Q: A tryptophan sits on a loop of the target, at a site it shares with several acidic side chains. The target is a polymerase nucleotidyl transferase domain-containing protein from Rhodospirillales, possibly just one domain of it, and the binder is a nanobody.

Target sequence: MNHGLTPSHITIIADVLAPFALQIERVGLFGSRATGTQKPGSDIDLVLYGPLTEAMVDRLWTRFTESLLPVSVDVVAYALIQWPALQRHIDSTMLPLLSQQDLIRLGQKAA

Starting nanobody: QVQLVESGGGLVQAGGSLRLSCAASGLNYRRYAMGWFRQAPGKEREFVAAINHRGTTEYADSVKGRFTISRDNSKNTQYLQMNSLKPEDTAVYYCAATRRRDINDLNSYAYWGQGTQVTVSS

A model of the two together, with the target as the first chain:
């Protein structure tokens, strides 16, 4: 499955997520990049697993907006979803992107 | 904890009007798109109207020209003004919130209200 993200894109994503690495158990893709139907300008749809709060998601939104990524990033915290059909959609399509260990390791390099 | 609470539903005769409200708490309201969806008995939940964080609106074809969505960021509340109501508008109306751009897709919405019943008699 080719999600169309370069190693440089993945490094930027990890850098943005690093301040919350301890609350993020793993990172997945969903949407067009998880199914391989993306166009070059398609959004990056991220699902984050772990004990994230709405306030953390709000701050991550700002950090992605300020990052050098050339496309928009949508961030969803799995634990905060109130719509079971969205959970099932993510569960059936999610493509793993980064582990917590990856976030810690890559975040240390970016620091 | 994010909560969305709908109000303003009820029974109205065809041709009448209702105004639905949805009060939000526990989120940075200004950053969210807000949507209304409805579900009639035995049918799938369907898109009605949405308003993004910049105030751009979208409407289902079946309600265009009759329904108006608006938002008041100072009150963390959005509204659905429903005019020229038809029996076909009878449904439970749900408020929902998302940061995603596809605001007419119910699978964009992580946060949902409990619903309010609208019944339009002929």
């Amino acid at each position: 499955m080719n999600h169309g993200l370069t190693p440089s894109h993945i490094t930027i994503i990890a850098d943005v997520l690093a301040p919350f690495a301890l609350q993020i158990e793993r990172v997945g893709l969903f949407g067009s990049r998880a199914t391989g139907t993306q166009k070059p300008g398609s959004d990056i749809d991220l699902v984050l697993y772990g004990p994230l709060t709405e306030a953390m998601v709000d701050r991550l939104w700002t950090r992605f907006t300020e990052s050098l990524l050339p496309v928009s990033v949508d961030v969803v915290a799995y634990a905060l979803i109130q719509w079971p059909a969205l959970q099932r959609h993510i569960d059936s399509t999610m493509l793993p992107l980064l582990s917590q260990q990856d976030l810690i390791r890559l975040g240390q390099k970016a620091a | 904890q994010v909560q969305l609470v709908e109000s303003g539903g009820g029974l109205v005769q065809a041709g009448g009007s209702l105004r639905l409200s949805c009060a939000a708490s526990g989120l940075n309201y200004r950053r969210y798109a807000m949507g209304w969806f409805r579900q009639a008995p035995g049918k799938e939940r369907e898109f009605v109207a949405a308003i993004n964080h910049r105030g751009t609106t979208e409407y289902a074809d079946s309600v265009k020209g009759r329904f108006t969505i608006s938002r008041d960021n100072s009150k963390n509340t959005q509204y659905l003004q429903m005019n020229s109501l038809k029996p076909e508008d009878t449904a439970v109306y749900y408020c929902a919130a998302t940061r995603r751009r596809d605001i007419n897709d119910l699978n964009s919405y992580a946060y949902w209200g409990q619903g309010t019943q609208v019944t339009v008699s002929s």

How do the two meet?

A: That tryptophan, the target's Trp83, lies against the nanobody's CDR3 and framework. CDR1 and part of CDR3 face the target's helical Glu54 and Asp58, and CDR3 also reaches its Asp43, Asp45 and Asp74. Numbering is sequential along each chain and follows no antibody scheme. Every structure and binding outcome here is a computer prediction, not a measurement.

Q: What does R100Y, in the nanobody's CDR3, do?

A: It is predicted to weaken binding sharply. Arg100 forms salt bridges with Asp45 and Asp74 on the target's strands and rests against its Phe30. With tyrosine, the complex cannot be modelled reliably. A neutral ring probably makes a poor substitute for a positive charge among carboxylates.

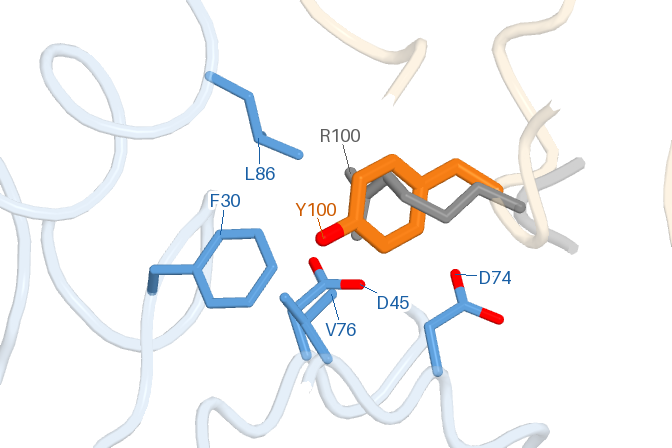
R100Y near the target's Phe30, Asp45 and Asp74, with the old side chain gray, the new one orange and target residues blue. Each close-up shows one of several predicted models, with close polar atoms joined by dashes; the text counts only contacts that most of the models share.

Q: And L106D, further along CDR3?

A: It scores far below the starting design. Leu106 leans on the target's Trp83, while the aspartate variant has no dependable placement. The likely cost is putting a charge that prefers water against a largely nonpolar ring.

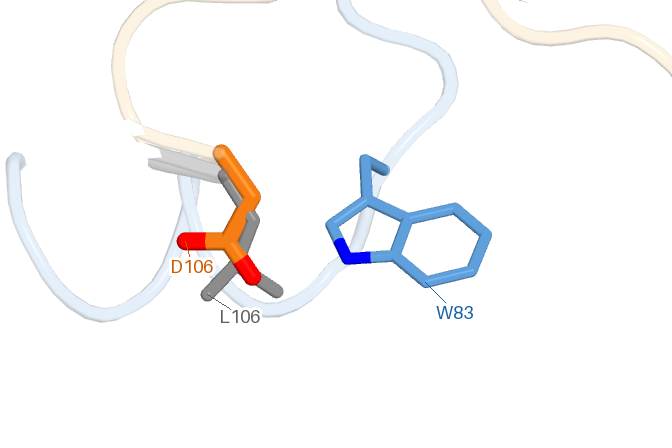
L106D beside the target's Trp83.

Q: How does R99K, also in CDR3, fare?

A: The edit is predicted to weaken binding greatly. Arg99 pairs with the target's Glu54 and Asp58 and lies against its Trp61; with lysine, the arrangement becomes uncertain. Both residues are positive, so arginine's reach and its flat, branched tip, able to span two acids, seem to matter.

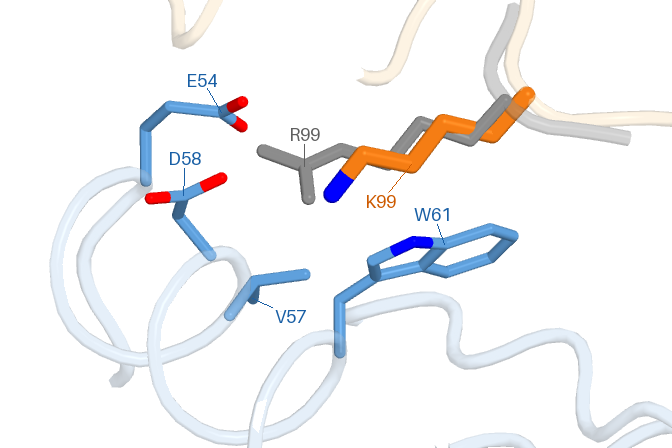
R99K with the target's Glu54, Asp58 and Trp61.

Q: What about Y109F, near the end of CDR3?

A: It scores below the starting design. Either ring only grazes the target's Trp83 and Leu86. The binder's Arg31 loses its hydrogen bond to the backbone of the target's Asp58, but the local contacts do not explain why removing this hydroxyl hurts.

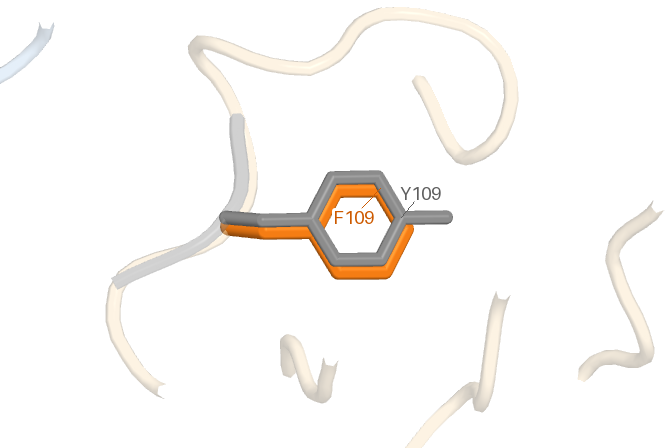
Y109F, with no target residue near enough to draw.

Q: What happens with L106P?

A: It is predicted to strengthen binding, and this becomes the best design so far. Proline keeps leucine's contact with the target's Trp83. Unlike aspartate it is nonpolar, and its ring may also steady CDR3. Arg31 loses the same backbone hydrogen bond as in the previous round, so that loss alone need not spoil a design.

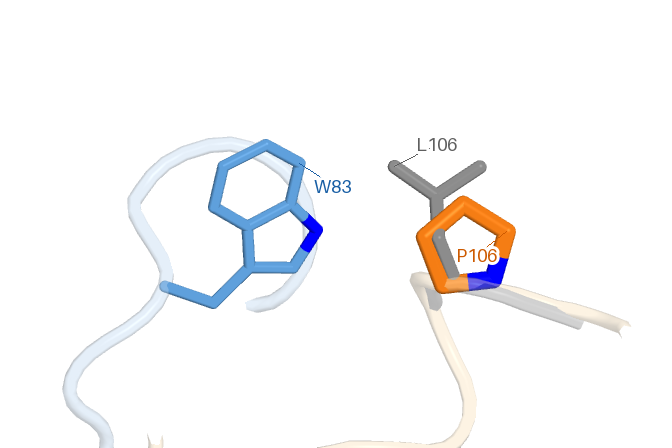
L106P next to the target's Trp83.

Q: With Pro106 carried forward, what does R31H do in CDR1?

A: It scores about level with the best design so far, so Arg31 stays. Arginine makes a salt bridge with the target's Asp58, hydrogen-bonds to Thr62 and touches Trp61. Histidine gives up Thr62 but hydrogen-bonds to Asp58 and still touches Trp61. Apparently a full charge is optional here.

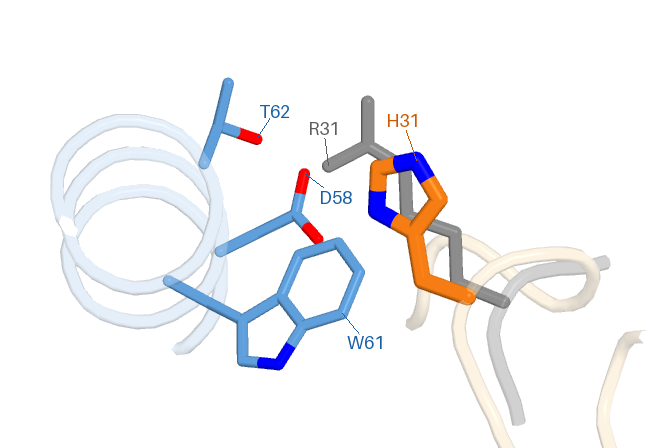
R31H with the target's Asp58, Trp61 and Thr62.

Q: How does R100E compare?

A: It falls far below the best design so far. Arginine's salt bridges give way to a complex too uncertain to interpret. Glutamate would bring a negative charge up to the target's Asp45 and Asp74, so repulsion is a plausible cause.

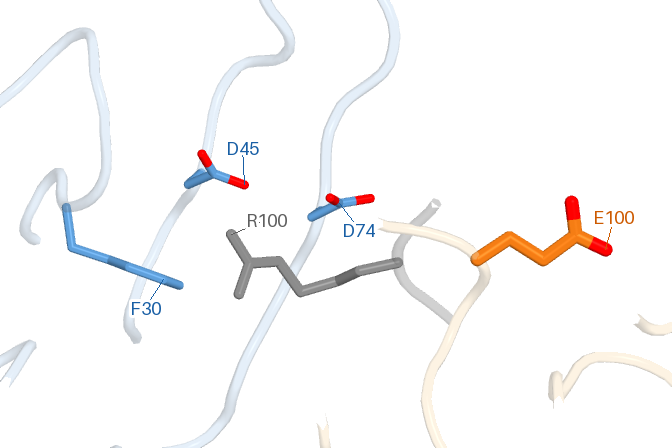
R100E, laid onto the earlier design's pose, with the target's Phe30, Asp45 and Asp74.

Q: What comes of Y32L, in CDR1?

A: Predicted binding weakens a great deal. Tyr32 hydrogen-bonds to the target's Glu54, whereas leucine makes no consistent contact with the target. The binder's Ala110 also slips off the target's Ile81. Both the hydroxyl and the ring are gone, and this round cannot separate their roles.

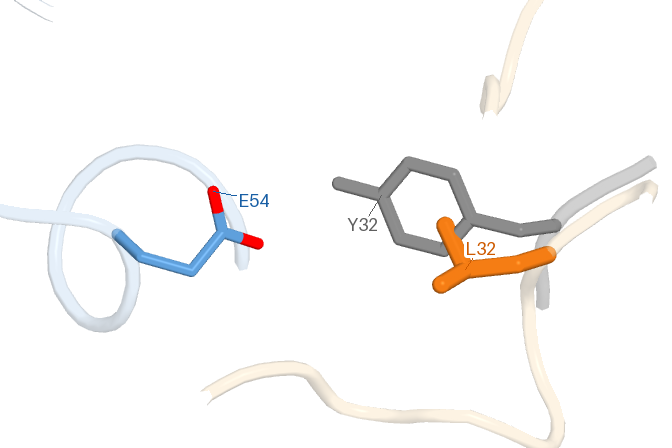
Y32L near the target's Glu54.

Q: And R100H?

A: It scores below the best design so far, though by less than glutamate does. Histidine hydrogen-bonds to the target's Asp43 and Asp45 and touches Asp74, but the salt bridges and the Phe30 contact disappear. Elsewhere, the binder's Asn28 and Asn107 lose their hydrogen bonds, and Ala110 leaves the target's Ile81. A compact, mostly neutral donor seems only a partial stand-in for arginine.

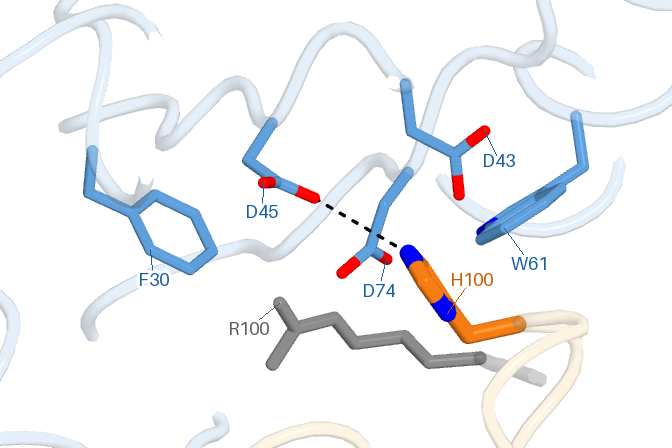
R100H among the target's Phe30, Asp43, Asp45 and Asp74.

Q: What does L27I do in CDR1?

A: It leaves predicted binding essentially unchanged, and Leu27 is kept. Both side chains rest against the target's Glu54. They match in size and nonpolar character, and the different branching appears not to matter.

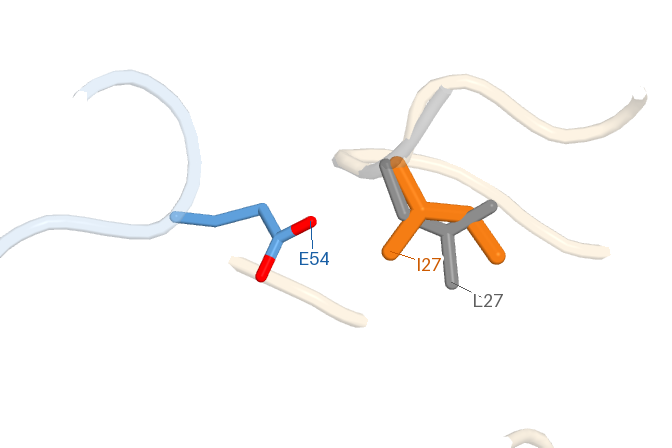
L27I beside the target's Glu54.

Q: How does Y32W turn out?

A: It is predicted to weaken binding severely. In place of a complex where tyrosine hydrogen-bonds to the target's Glu54, there is no trustworthy arrangement. Tryptophan is aromatic too, but its double ring may be too bulky for the space.

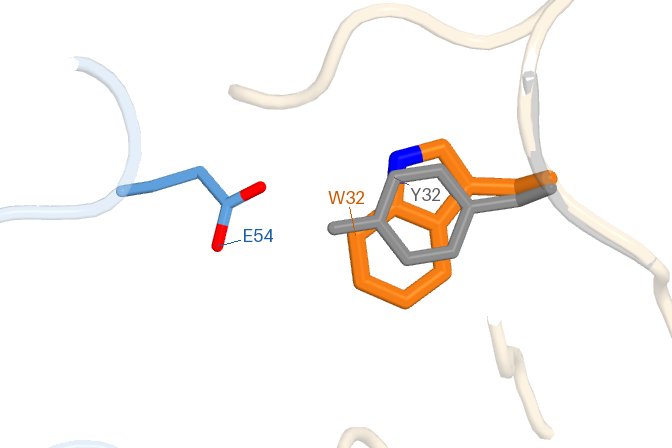
Y32W with the target's Glu54.

Q: And Y32R?

A: This scores far below the best design so far. Arginine does replace tyrosine's hydrogen bond with salt bridges to the target's Glu54 and Asp58. However, the binder's Asn28 loses its hydrogen bond to Asp58, Arg31 loses its salt bridge there, and Ala110 parts from the target's Ile81. The newcomer may be competing for acids that already have partners.

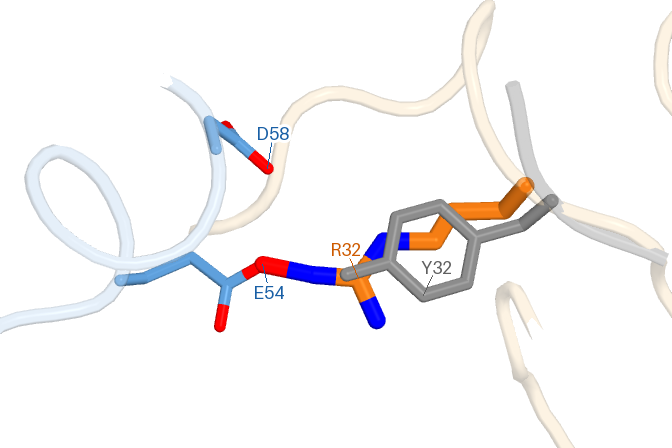
R replacing Y in the Y32R edit, with the target's Glu54 and Asp58.

Q: What is the effect of L27Y?

A: A large loss in predicted binding. Leucine sits against the target's Glu54, but the tyrosine variant cannot be placed with confidence. Since isoleucine is tolerated, the position may suit a medium aliphatic side chain and lack room for a ring.

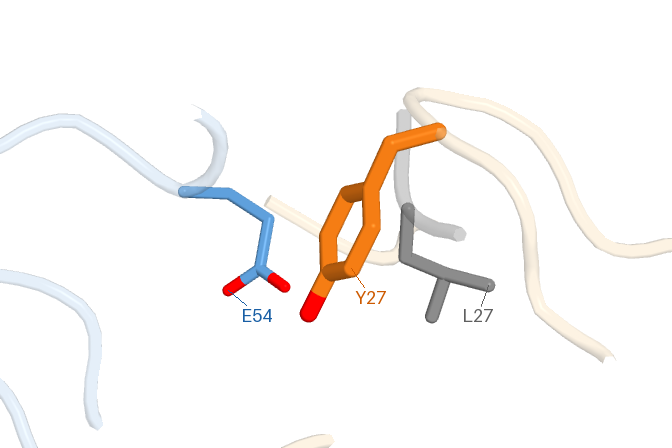
L27Y, laid onto the earlier design's pose, near the target's Glu54.

Q: What about its neighbour, with G26Y?

A: The variant scores below the best design so far. Glycine and tyrosine alike only brush the target's Glu54. The binder's Trp112 gains a contact with the target's Gln82, while Ala110 loses Ile81. Those shifts give no clear explanation, though CDR1 may rely on glycine's backbone freedom.

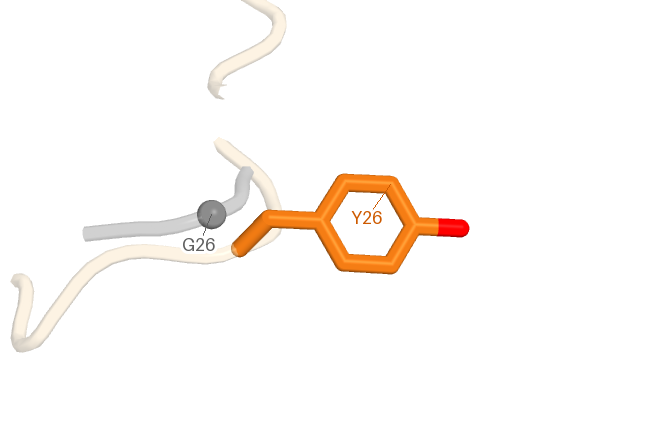
G26Y, with no target residue close enough to show.

Q: How does N28S, also in CDR1, fare?

A: It is predicted to weaken binding drastically. Asn28 hydrogen-bonds to the target's Asp58, and with serine the modelled complex is unreliable. Serine can donate a hydrogen bond too, but may be too short to reach, or less able to hold the loop's shape.

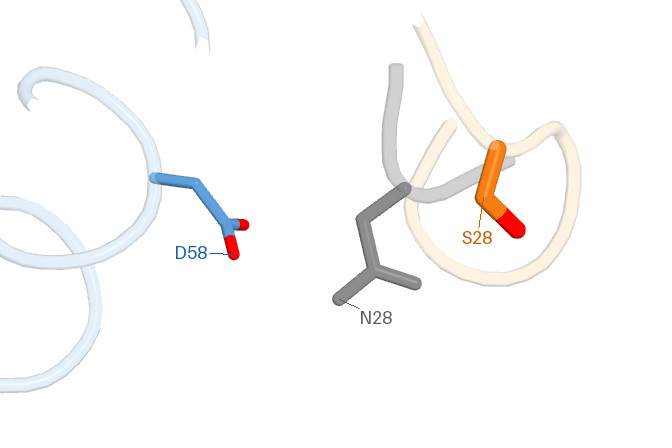
N28S near the target's Asp58.

Q: In CDR3, what does R101L do?

A: It scores far below the best design so far. Arg101 forms a salt bridge with Asp43 on a target loop, and the leucine variant finds no convincing position on the target. A hydrocarbon side chain cannot pair with a carboxylate, which likely accounts for the drop.

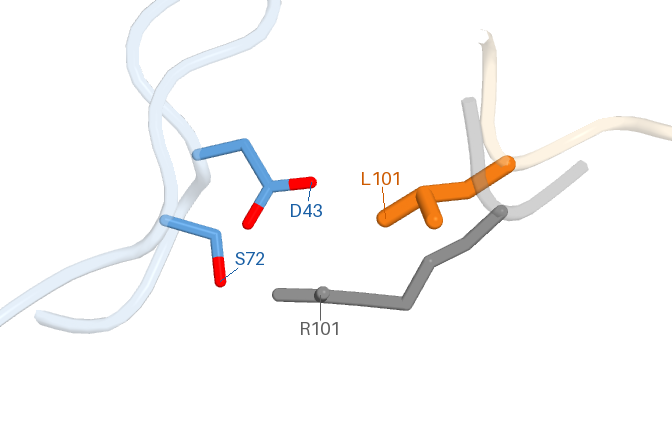
R101L with the target's Asp43 and Ser72.

Q: What happens with Y32F?

A: It is predicted to strengthen binding, so Phe32 joins Pro106 in the best design so far. The hydrogen bond to the target's Glu54 is lost, leaving only a faint contact. Meanwhile, the binder's Arg31 settles against the target's Asp58 and regains the hydrogen bond to its backbone, and Arg100 gains contact with the target's Trp61. Taken with leucine, tryptophan and arginine, this suggests that the position favors a single aromatic ring, perhaps to support the neighbouring side chains, and does not need the hydroxyl.

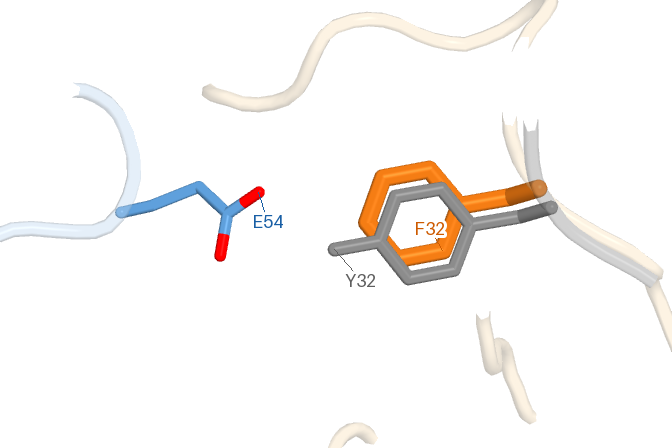
Y32F beside the target's Glu54.

Q: And N107L, in CDR3?

A: It scores above the best design so far and is kept. Asn107 hydrogen-bonds to the target's Trp83. Leucine instead nestles against Trp83 and extends to the target's helical Leu86 and His89. Covering this largely nonpolar patch seems to be worth more than the hydrogen bond.

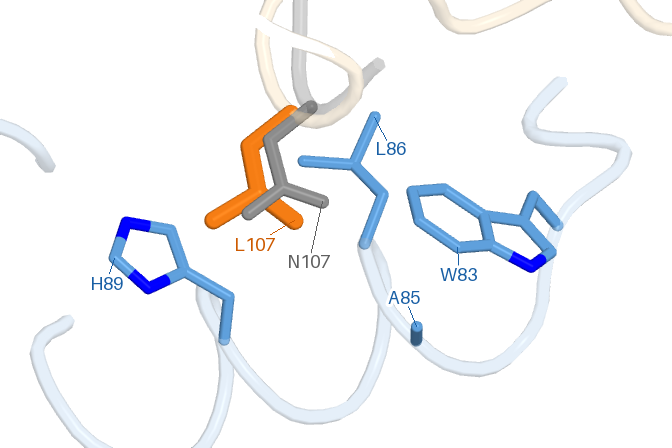
N107L with the target's Trp83, Leu86 and His89.

Q: Which design comes out best overall?

A: The one combining L106P, Y32F and N107L. It scores far above the starting design, and its interface is predicted with confidence.

Final nanobody: QVQLVESGGGLVQAGGSLRLSCAASGLNYRRFAMGWFRQAPGKEREFVAAINHRGTTEYADSVKGRFTISRDNSKNTQYLQMNSLKPEDTAVYYCAATRRRDINDPLSYAYWGQGTQVTVSS

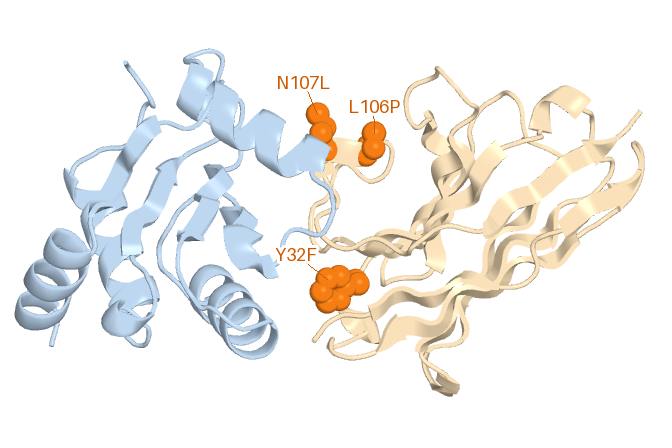
The whole final complex, with the target pale blue, the binder pale orange and the side chains that differ from the start as orange spheres.

Q: What does this target want from a binder?

A: The predictions favor arginines in CDR3 facing the target's acids: Arg99 for Glu54 and Asp58, Arg100 for Asp45 and Asp74, and Arg101 for Asp43. Every replacement tried at these positions scores lower, even lysine at 99.

Around the target's Trp83, they favor nonpolar side chains, with proline at binder position 106 and leucine at 107. The binder's Val2, Arg45, Ala110, Tyr111 and Trp112 also meet the target's stretch from Leu80 to Trp83, though no edit tests them.

In CDR1, they favor phenylalanine at 32, asparagine at 28, glycine at 26 and leucine or isoleucine at 27, while 31 accepts arginine or histidine. In CDR3, tyrosine is preferred to phenylalanine at 109.

They argue against a negative charge at 100 or 106, tyrosine at 26 or 27, and leucine, tryptophan or arginine at 32. Even on this acidic site, a new salt bridge is no guarantee of stronger predicted binding when it comes at the expense of its neighbours' contacts.